A nanobody against a bacterial MaoC family dehydratase

Our target is a bacterial dehydratase of the MaoC family, or possibly one domain of it. The site we look at is mostly a surface of beta strands with a few adjoining loops, where nonpolar side chains lie among many charged ones.

The target sequence is: MKSKKTFGVNLDKIQIGMQESYSCIITEEQVVKFAELSGDKNPIHLDEQYASKSRYKKRLAHGLFCASFFSAMFGTKLPGEGCVYANQKLYFKRPIYIGDMVEASIEVLKIDYAKKKVIFKTICRVKNKIAIDGEAEIFIP

The starting nanobody is: QVQLQESGGGLVQAGGSLRLSCAVSGIEDILTNAYWYRQAPGKQRELVAIIFEDGDTSYADSAKGRFTISRDNTKNTVYLQMDNLKPEDTAVYYCNAVDEWDEYWGQGTQVTVSS

Predicted structure:
């Protein structure tokens, strides 16, 4: 049985300013699925009448669903397979609504070669305004 | 309310130096990271340098050893000292900051390096 696997990620290939992005239109189906998976069934996300009476006036996508796009990029693109998502700071600055185009991006800000850690800027934008801000720490074993 | 104003760009011969300034107004102090980006015609905007909230710094490979980011909190100003300039450094340089509510970009300052 072969159990040895070569990781595709090499810290030496990562450079400050490298970036990846992901864009997606937030659908009702996605929000319903995330609510089911996560257990976050707050009516602000699921009940149009409830949301219409709120300060937001429309149903919101879960902030953490939109932030999950960072994890997808880390694990599949930059740095890619084998990295460890070690830390994340998130600031939810604006609501994201069903129907919005979310542009998620990650950008390398700092590399600590001794500790094998990479600090990323993590941003979700809607209509070119920041909806989610943050920084992530990724470990590359 | 927050406004960022770049200055200090211009035309310079290869091997020369420029010091860019980014004056920040509309807040009491700068509490977050500050960034310099640049964009050459027809290319994507790229990160050049960062000064972190704690004062640590980070640089793109193209800038290491030649550029120095700093800030003066008494003047609410962020600087980019650019030495040993090369024609490849020709671009519009932008400063960027994020506060609690929004992201701010300056209008940019042109740097042109002739050979």
């Amino acid at each position: 049985m072969k159990s040895k696997k070569t990781f595709g990620v090499n810290l030496d290939k990562i450079q400050i300013g490298m970036q990846e992005s992901y864009s997606c239109i937030i659908t009702e189906e996605q929000v319903v699925k995330f609510a089911e998976l996560s257990g976050d069934k707050n009516p602000i996300h699921l009940d149009e009448q409830y949301a219409s009476k709120s300060r937001y006036k429309k149903r919101l996508a879960h902030g953490l669903f939109c932030a999950s796009f960072f994890s997808a990029m880390f694990g599949t693109k930059l740095p890619g397979e084998g990295c460890v998502y070690a830390n994340q700071k998130l600031y939810f600055k604006r609501p994201i609504y069903i129907g919005d185009m979310v542009e998620a991006s990650i950008e390398v800000l700092k590399i600590d070669y001794a500790k094998k850690k990479v600090i990323f800027k993590t941003i979700c934008r809607v209509k070119n305004k920041i909806a989610i801000d943050g920084e992530a720490e990724i470990f590359i074993p | 309310q927050v406004q960022l104003q770049e200055s200090g760009g211009g035309l310079v011969q290869a091997g020369g130096s420029l010091r860019l300034s980014c004056a920040v107004s509309g807040i009491e102090d700068i509490l977050t990271n500050a960034y310099w980006y640049r964009q050459a015609p027809g290319k994507q905007r790229e990160l050049v340098a960062i000064i972190f909230e704690d004062g640590d710094t980070s640089y793109a490979d193209s800038a290491k050893g030649r550029f120095t980011i700093s800030r003066d909190n008494t003047k609410n100003t962020v600087y980019l000292q650019m030495d040993n300039l090369k024609p490849e450094d020709t671009a519009v340089y932008y400063c960027n900051a994020v506060d609690e509510w929004d992201e701010y970009w300056g209008q940019g300052t042109q740097v042109t390096v002739s050979s």

Residues are numbered sequentially along each chain, without an antibody numbering scheme. All structures and outcomes are computed rather than measured, with each effect coming from a comparison of predicted interfaces. A script chooses the edits, and we compare each candidate with the working design, the best one so far.

1. We begin by changing the binder's isoleucine 50 to methionine, phenylalanine 52 to arginine and glutamate 103 to aspartate. The combination is predicted to weaken binding greatly. In the working design, Ile50 and Phe52 of CDR2 rest against target Leu109, with Phe52 also against Lys110, while Glu103 of CDR3 forms a salt bridge with target Arg125. The candidate has no reliable pose. A positive charge near Lys110 or a shorter reach toward Arg125 could be responsible, but we cannot separate them.

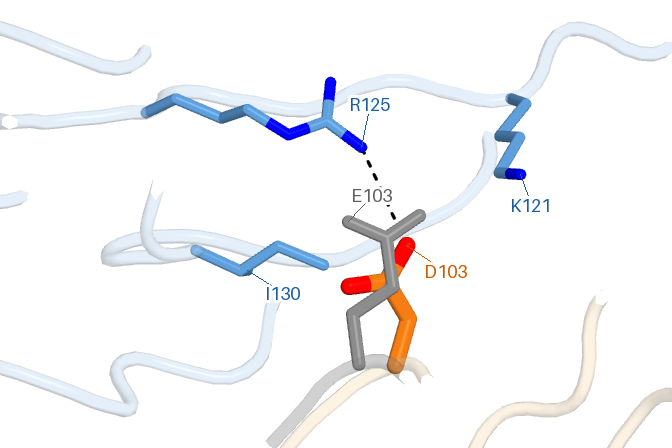
Glutamate 103 to aspartate is shown near target Lys121, Arg125 and Ile130, with the old side chain gray, the new one orange and target residues blue. Only one of the repeated predictions is pictured each time, with dashes for its possible hydrogen bonds; the text follows the consensus of the predictions, so the two can differ.

2. Changing aspartate 56 to leucine, in the binder's CDR2, is predicted to be harmful. Asp56 pairs with target Lys110, and leucine is similar in size but has no charge to offer. The model can no longer place the nanobody with confidence, which suggests that this salt bridge helps hold it in position.

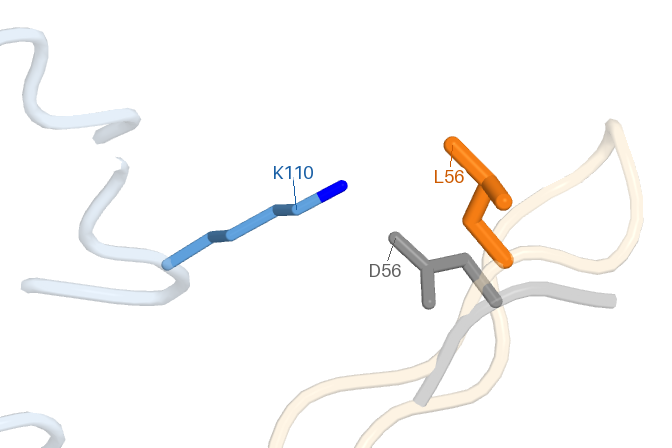
Aspartate 56 to leucine is shown with target Lys110.

3. Next, the binder goes from phenylalanine 52 to leucine, serine 58 to tryptophan and aspartate 99 to phenylalanine. These edits are predicted to destabilize the complex severely. Beforehand, Phe52 covers target Leu109 and Lys110, Ser58 hydrogen bonds to the backbone of Leu109, and Asp99 makes a backbone hydrogen bond with target Lys93. No dependable arrangement emerges afterward. Tryptophan may be too bulky for a serine's place beside the strand, though any of the edits could contribute.

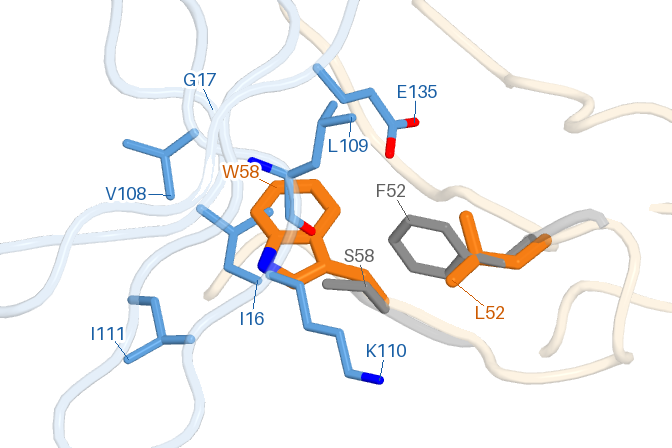
Phenylalanine 52 to leucine and serine 58 to tryptophan are laid onto the earlier pose, near target Leu109, Lys110 and Ile111.

4. Here the edits all lie in CDR2: phenylalanine 52 to isoleucine, serine 58 to tyrosine and tyrosine 59 to phenylalanine. Binding is predicted to diminish sharply. Binder Tyr59 only grazes target Ile16, whereas Phe52 and Ser58 both engage target Leu109. Again the pose is uncertain. As in the previous candidate, position 52 loses its ring and position 58 gains one, so we suspect that pair without being able to blame either.

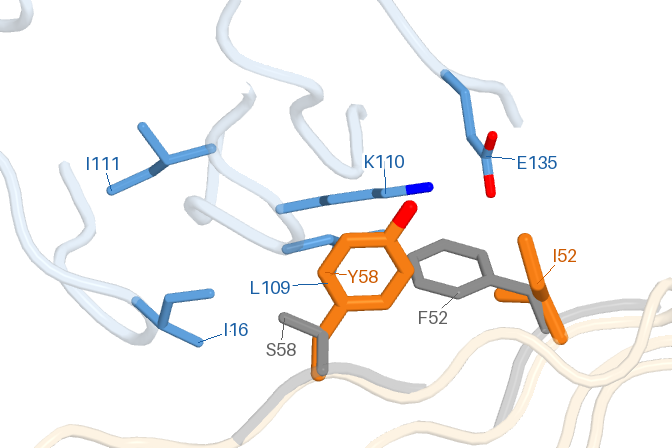
Serine 58 to tyrosine and phenylalanine 52 to isoleucine are laid onto the earlier pose, near target Ile16, Leu109 and Lys110.

5. Taking the binder's tyrosine 35 to arginine, in CDR1, is predicted to be very harmful. The tyrosine ring lies against target Leu109 and Lys121, a good match for a leucine and the hydrocarbon stem of a lysine. With arginine, the model finds no convincing pose. Losing the ring is a plausible cause, and a positive charge beside Lys121 may add to the cost.

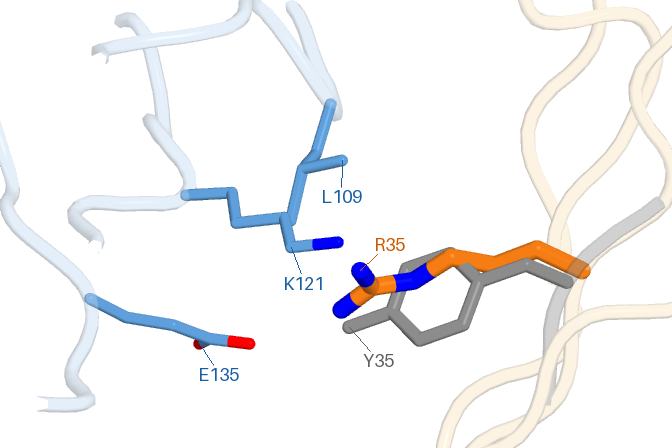
Tyrosine 35 to arginine is shown with target Leu109, Lys121 and Glu135.

6. Now we change asparagine 33 to arginine in CDR1, and valine 98 to histidine and tryptophan 101 to valine in CDR3. Together they are predicted to strengthen binding substantially. Binder position 33 turns its hydrogen bond with target Glu135 into a salt bridge. Where Val98 leaned on target Ile130, His98 sits against target Asp133 and hydrogen bonds to it. Val101 gives up the tryptophan's backbone hydrogen bond to target Arg94 and just brushes Lys93. Better partners for the acidic residues may explain the gain, but this candidate cannot divide the credit. It becomes the working design, with all three edits.

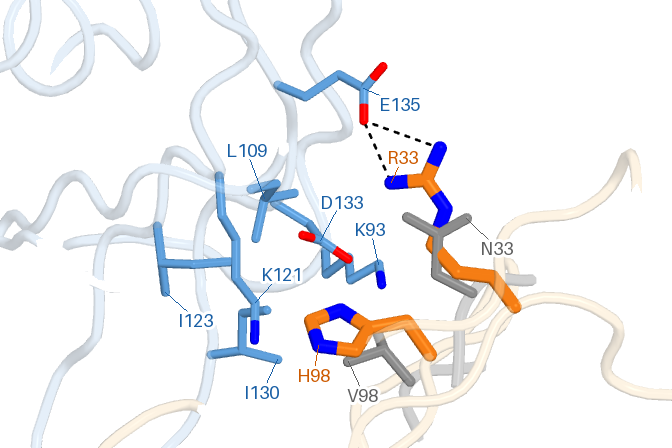
Valine 98 to histidine and asparagine 33 to arginine are shown near target Ile130, Asp133 and Glu135.

7. A single CDR3 edit, valine 101 to glutamate, is predicted to weaken binding markedly. Binder Val101 has only a passing contact with target Lys93, and Glu101 restores the backbone hydrogen bond to target Arg94. The contacts do not explain the loss, but they do teach us that adding a hydrogen bond need not improve a design. We keep valine.

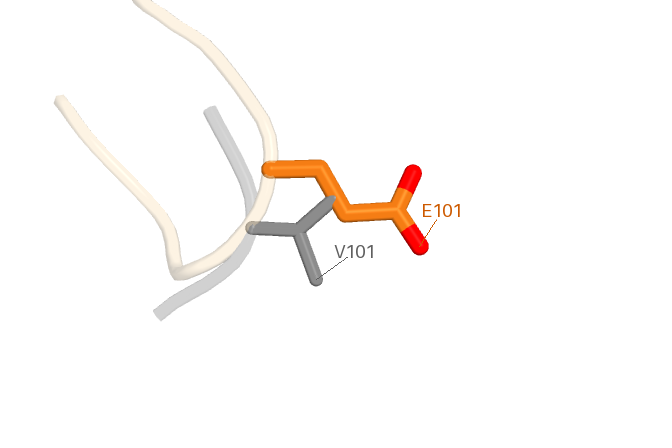
Valine 101 to glutamate is shown, with no target residue near enough to be drawn.

8. We return to the binder's tyrosine 59 to phenylalanine, this time alone. The edit is predicted to be helpful. It removes only a hydroxyl group, and either ring merely skims target Ile16, so the contacts offer no explanation. The same edit was part of candidate 4, which shows how a group can conceal a useful member. Phe59 joins the working design.

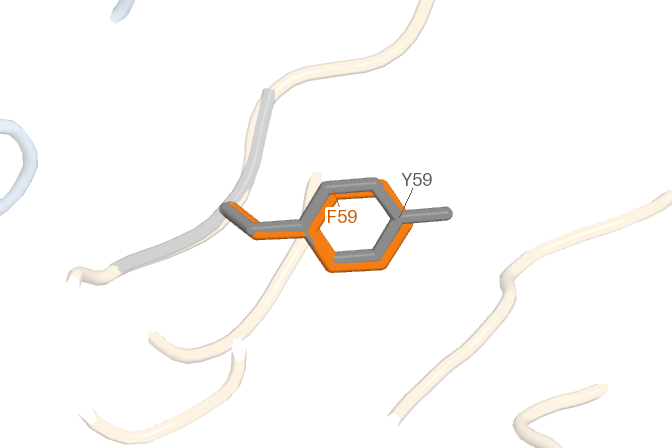
Tyrosine 59 to phenylalanine is shown, with no target residue within drawing range.

9. With glutamate 103 to tryptophan, in CDR3, the complex is predicted to be strongly destabilized. Binder Glu103 pairs with target Arg125 and rests on Ile130. Tryptophan spreads across target Lys121, Ile123 and Ile130 but cannot form the salt bridge. Binder Tyr37, Asn96 and His98 also lose their hydrogen bonds to Lys121. We infer that the extra packing does not repay the disruption of these polar contacts.

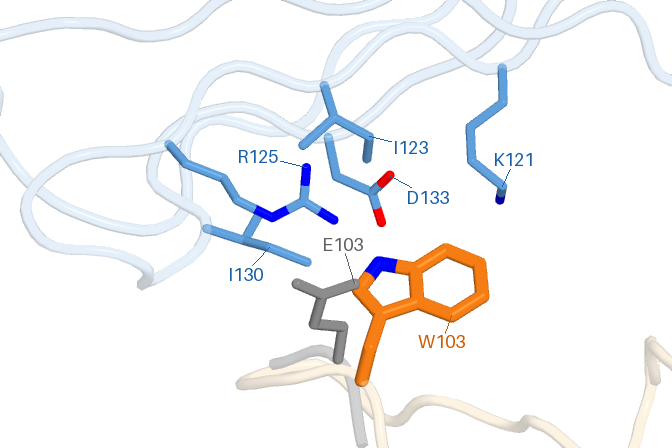
Glutamate 103 to tryptophan is shown with target Lys121, Ile123, Arg125 and Ile130.

10. This candidate changes the binder's isoleucine 50 to tyrosine, aspartate 99 to arginine and glutamate 103 to tyrosine. The set is predicted to diminish binding heavily. The original residues contact target Leu109, Lys93 and Arg125, respectively, and their replacements yield no trustworthy pose. CDR3 loses two negative charges and gains a positive one near basic target residues, a likely problem, although crowding at position 50 could matter too.

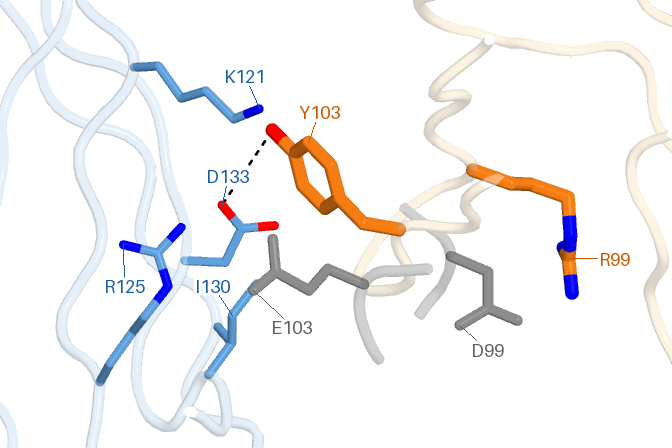
Glutamate 103 to tyrosine and aspartate 99 to arginine are shown near target Lys121, Arg125, Ile130 and Asp133.

11. Reverting the binder's arginine 33 to asparagine is predicted to be harmless, leaving binding about the same. The salt bridge to target Glu135 becomes a hydrogen bond again, and either seems to serve. This suggests that the gain in candidate 6 owes more to His98, Val101 or both. The working design retains Arg33.

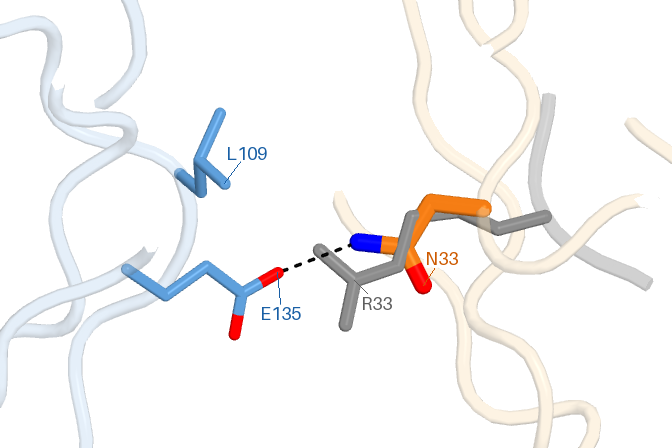
Arginine 33 to asparagine is shown with target Leu109 and Glu135.

12. Changing leucine 31 to isoleucine, in CDR1, is predicted to boost binding. Neither side chain has a lasting contact with the target, yet the interface shifts. Binder Arg33 moves its salt bridge from target Glu135 to Asp133, coming close to the like charge of target Lys93, and binder Phe52 now also reaches Glu135. Hydrogen bonds from binder Asp61 to target Gln15 and from binder His98 to target Lys121 disappear. Isoleucine branches nearer the backbone and may reshape the loop, but these mixed changes give no clear cause. We carry Ile31 forward.

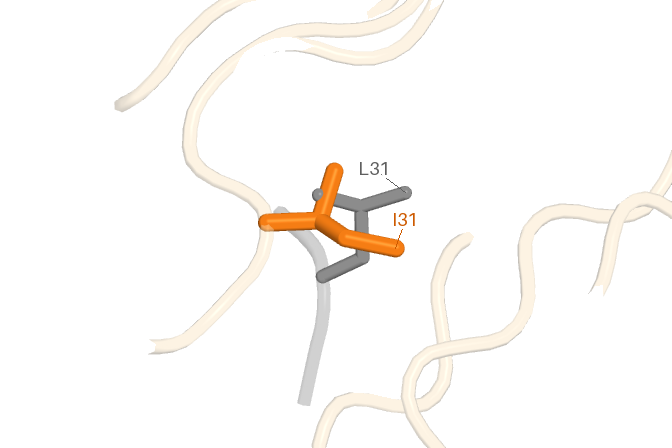
Leucine 31 to isoleucine is shown, with no target residue close enough to appear.

13. We take the binder's serine 58 to glycine, aspartate 102 to glycine and glutamate 103 to asparagine. The result is predicted to be much weaker binding. Ser58 hydrogen bonds to the backbone of target Leu109 and touches Lys110, while the two acids pair with target Arg94 and Arg125. The replacements remove the hydroxyl and both charges, and the pose becomes unreliable. Those losses probably contribute, perhaps along with the flexibility of glycine.

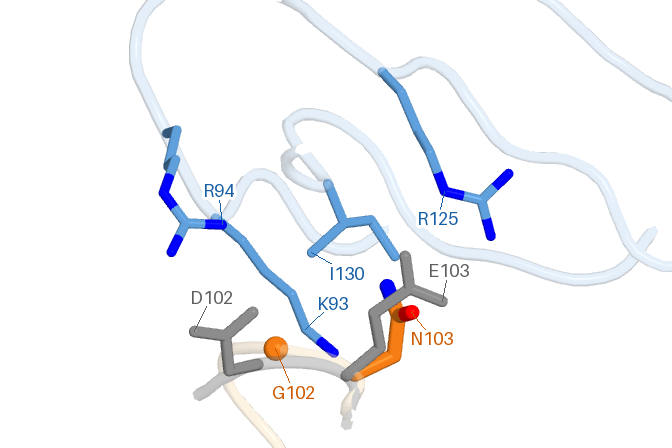
Glutamate 103 to asparagine and aspartate 102 to glycine are laid onto the earlier pose, near target Arg94, Arg125 and Ile130.

14. Back in CDR1, tyrosine 35 to glutamate is predicted to destabilize the complex considerably. Binder Glu35 stays against target Lys121 and forms a salt bridge with it, but loses the tyrosine's contact with target Leu109. Binder Arg33 also regains a bridge to target Glu135, and its like-charged neighbor is now Lys121 instead of Lys93. Since both charges fare badly at position 35, the ring's packing is probably what counts.

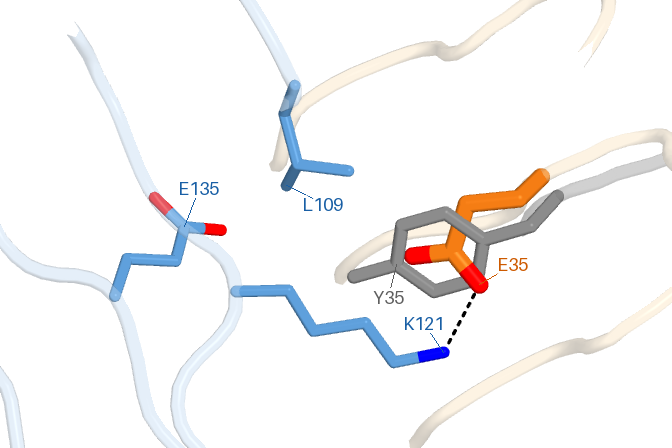
Tyrosine 35 to glutamate is shown with target Leu109, Lys121 and Glu135.

15. Here the binder changes from arginine 33 to asparagine, threonine 57 to isoleucine and serine 58 to asparagine. This trio is predicted to be highly harmful. Position 33 trades its salt bridge with target Asp133 for a hydrogen bond to Glu135, and position 57 makes no stable contact either way. Asn58 still touches target Lys110 but lacks the hydrogen bond to the Leu109 backbone. That loss is a reasonable suspect, although the earlier harmless reversion at position 33 predates Ile31 and may not hold here.

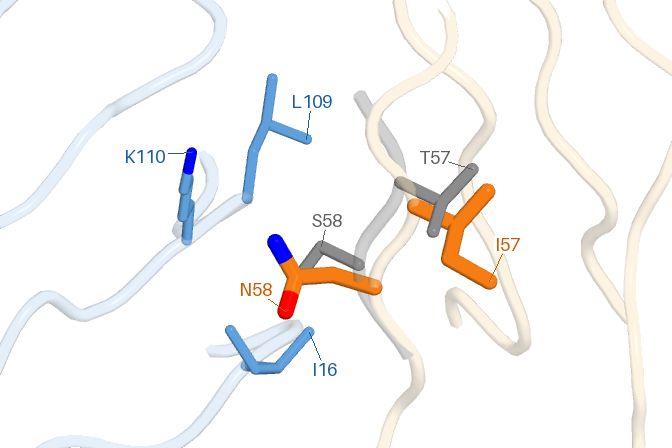
Serine 58 to asparagine and threonine 57 to isoleucine are shown near target Ile16, Leu109 and Lys110.

The best design is therefore candidate 12, which carries Ile31, Arg33, Phe59, His98 and Val101. Its modelled interface is confident, and it is predicted to bind far more strongly than the starting nanobody.

Its sequence is: QVQLQESGGGLVQAGGSLRLSCAVSGIEDIITRAYWYRQAPGKQRELVAIIFEDGDTSFADSAKGRFTISRDNTKNTVYLQMDNLKPEDTAVYYCNAHDEVDEYWGQGTQVTVSS

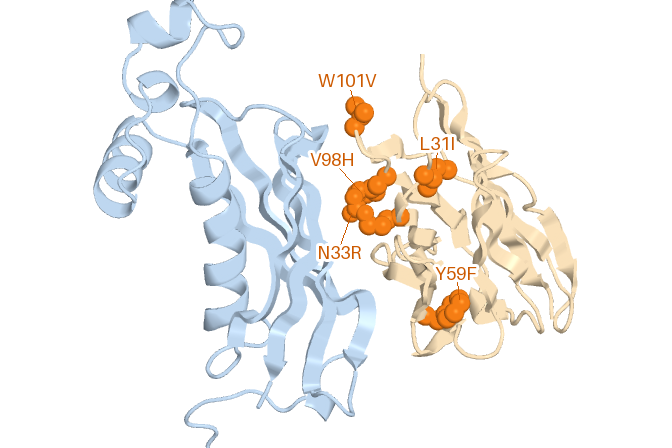
The final complex is shown with the target pale blue, the binder pale orange and the side chains that differ from the start as orange spheres.

So what does this target want? The predictions favor nonpolar cover over target Leu109, supplied by binder Tyr35, Ile50 and Phe52, with the clearest evidence for the ring at position 35. Around that patch they favor acids facing basic target residues: Asp56 with Lys110, Glu103 with Arg125 and, less directly tested, Asp102 with Arg94. Small, polar Ser58 appears to suit the Leu109 backbone, though it is never edited alone.

The favored design also has hydrogen bonds from binder Tyr37 to target Glu107 and Lys121, from Asn96 to Lys121, and from His98 to Asp133. Position 33 can accept arginine or asparagine, at least before Ile31 arrives. Away from the main contacts, the predictions prefer Ile31, Phe59 and Val101, for reasons that remain unclear. They argue against a charge at position 35, glutamate at 101, hydrophobic replacements for the acids at 56 and 103 and, more tentatively, bulky rings at 58.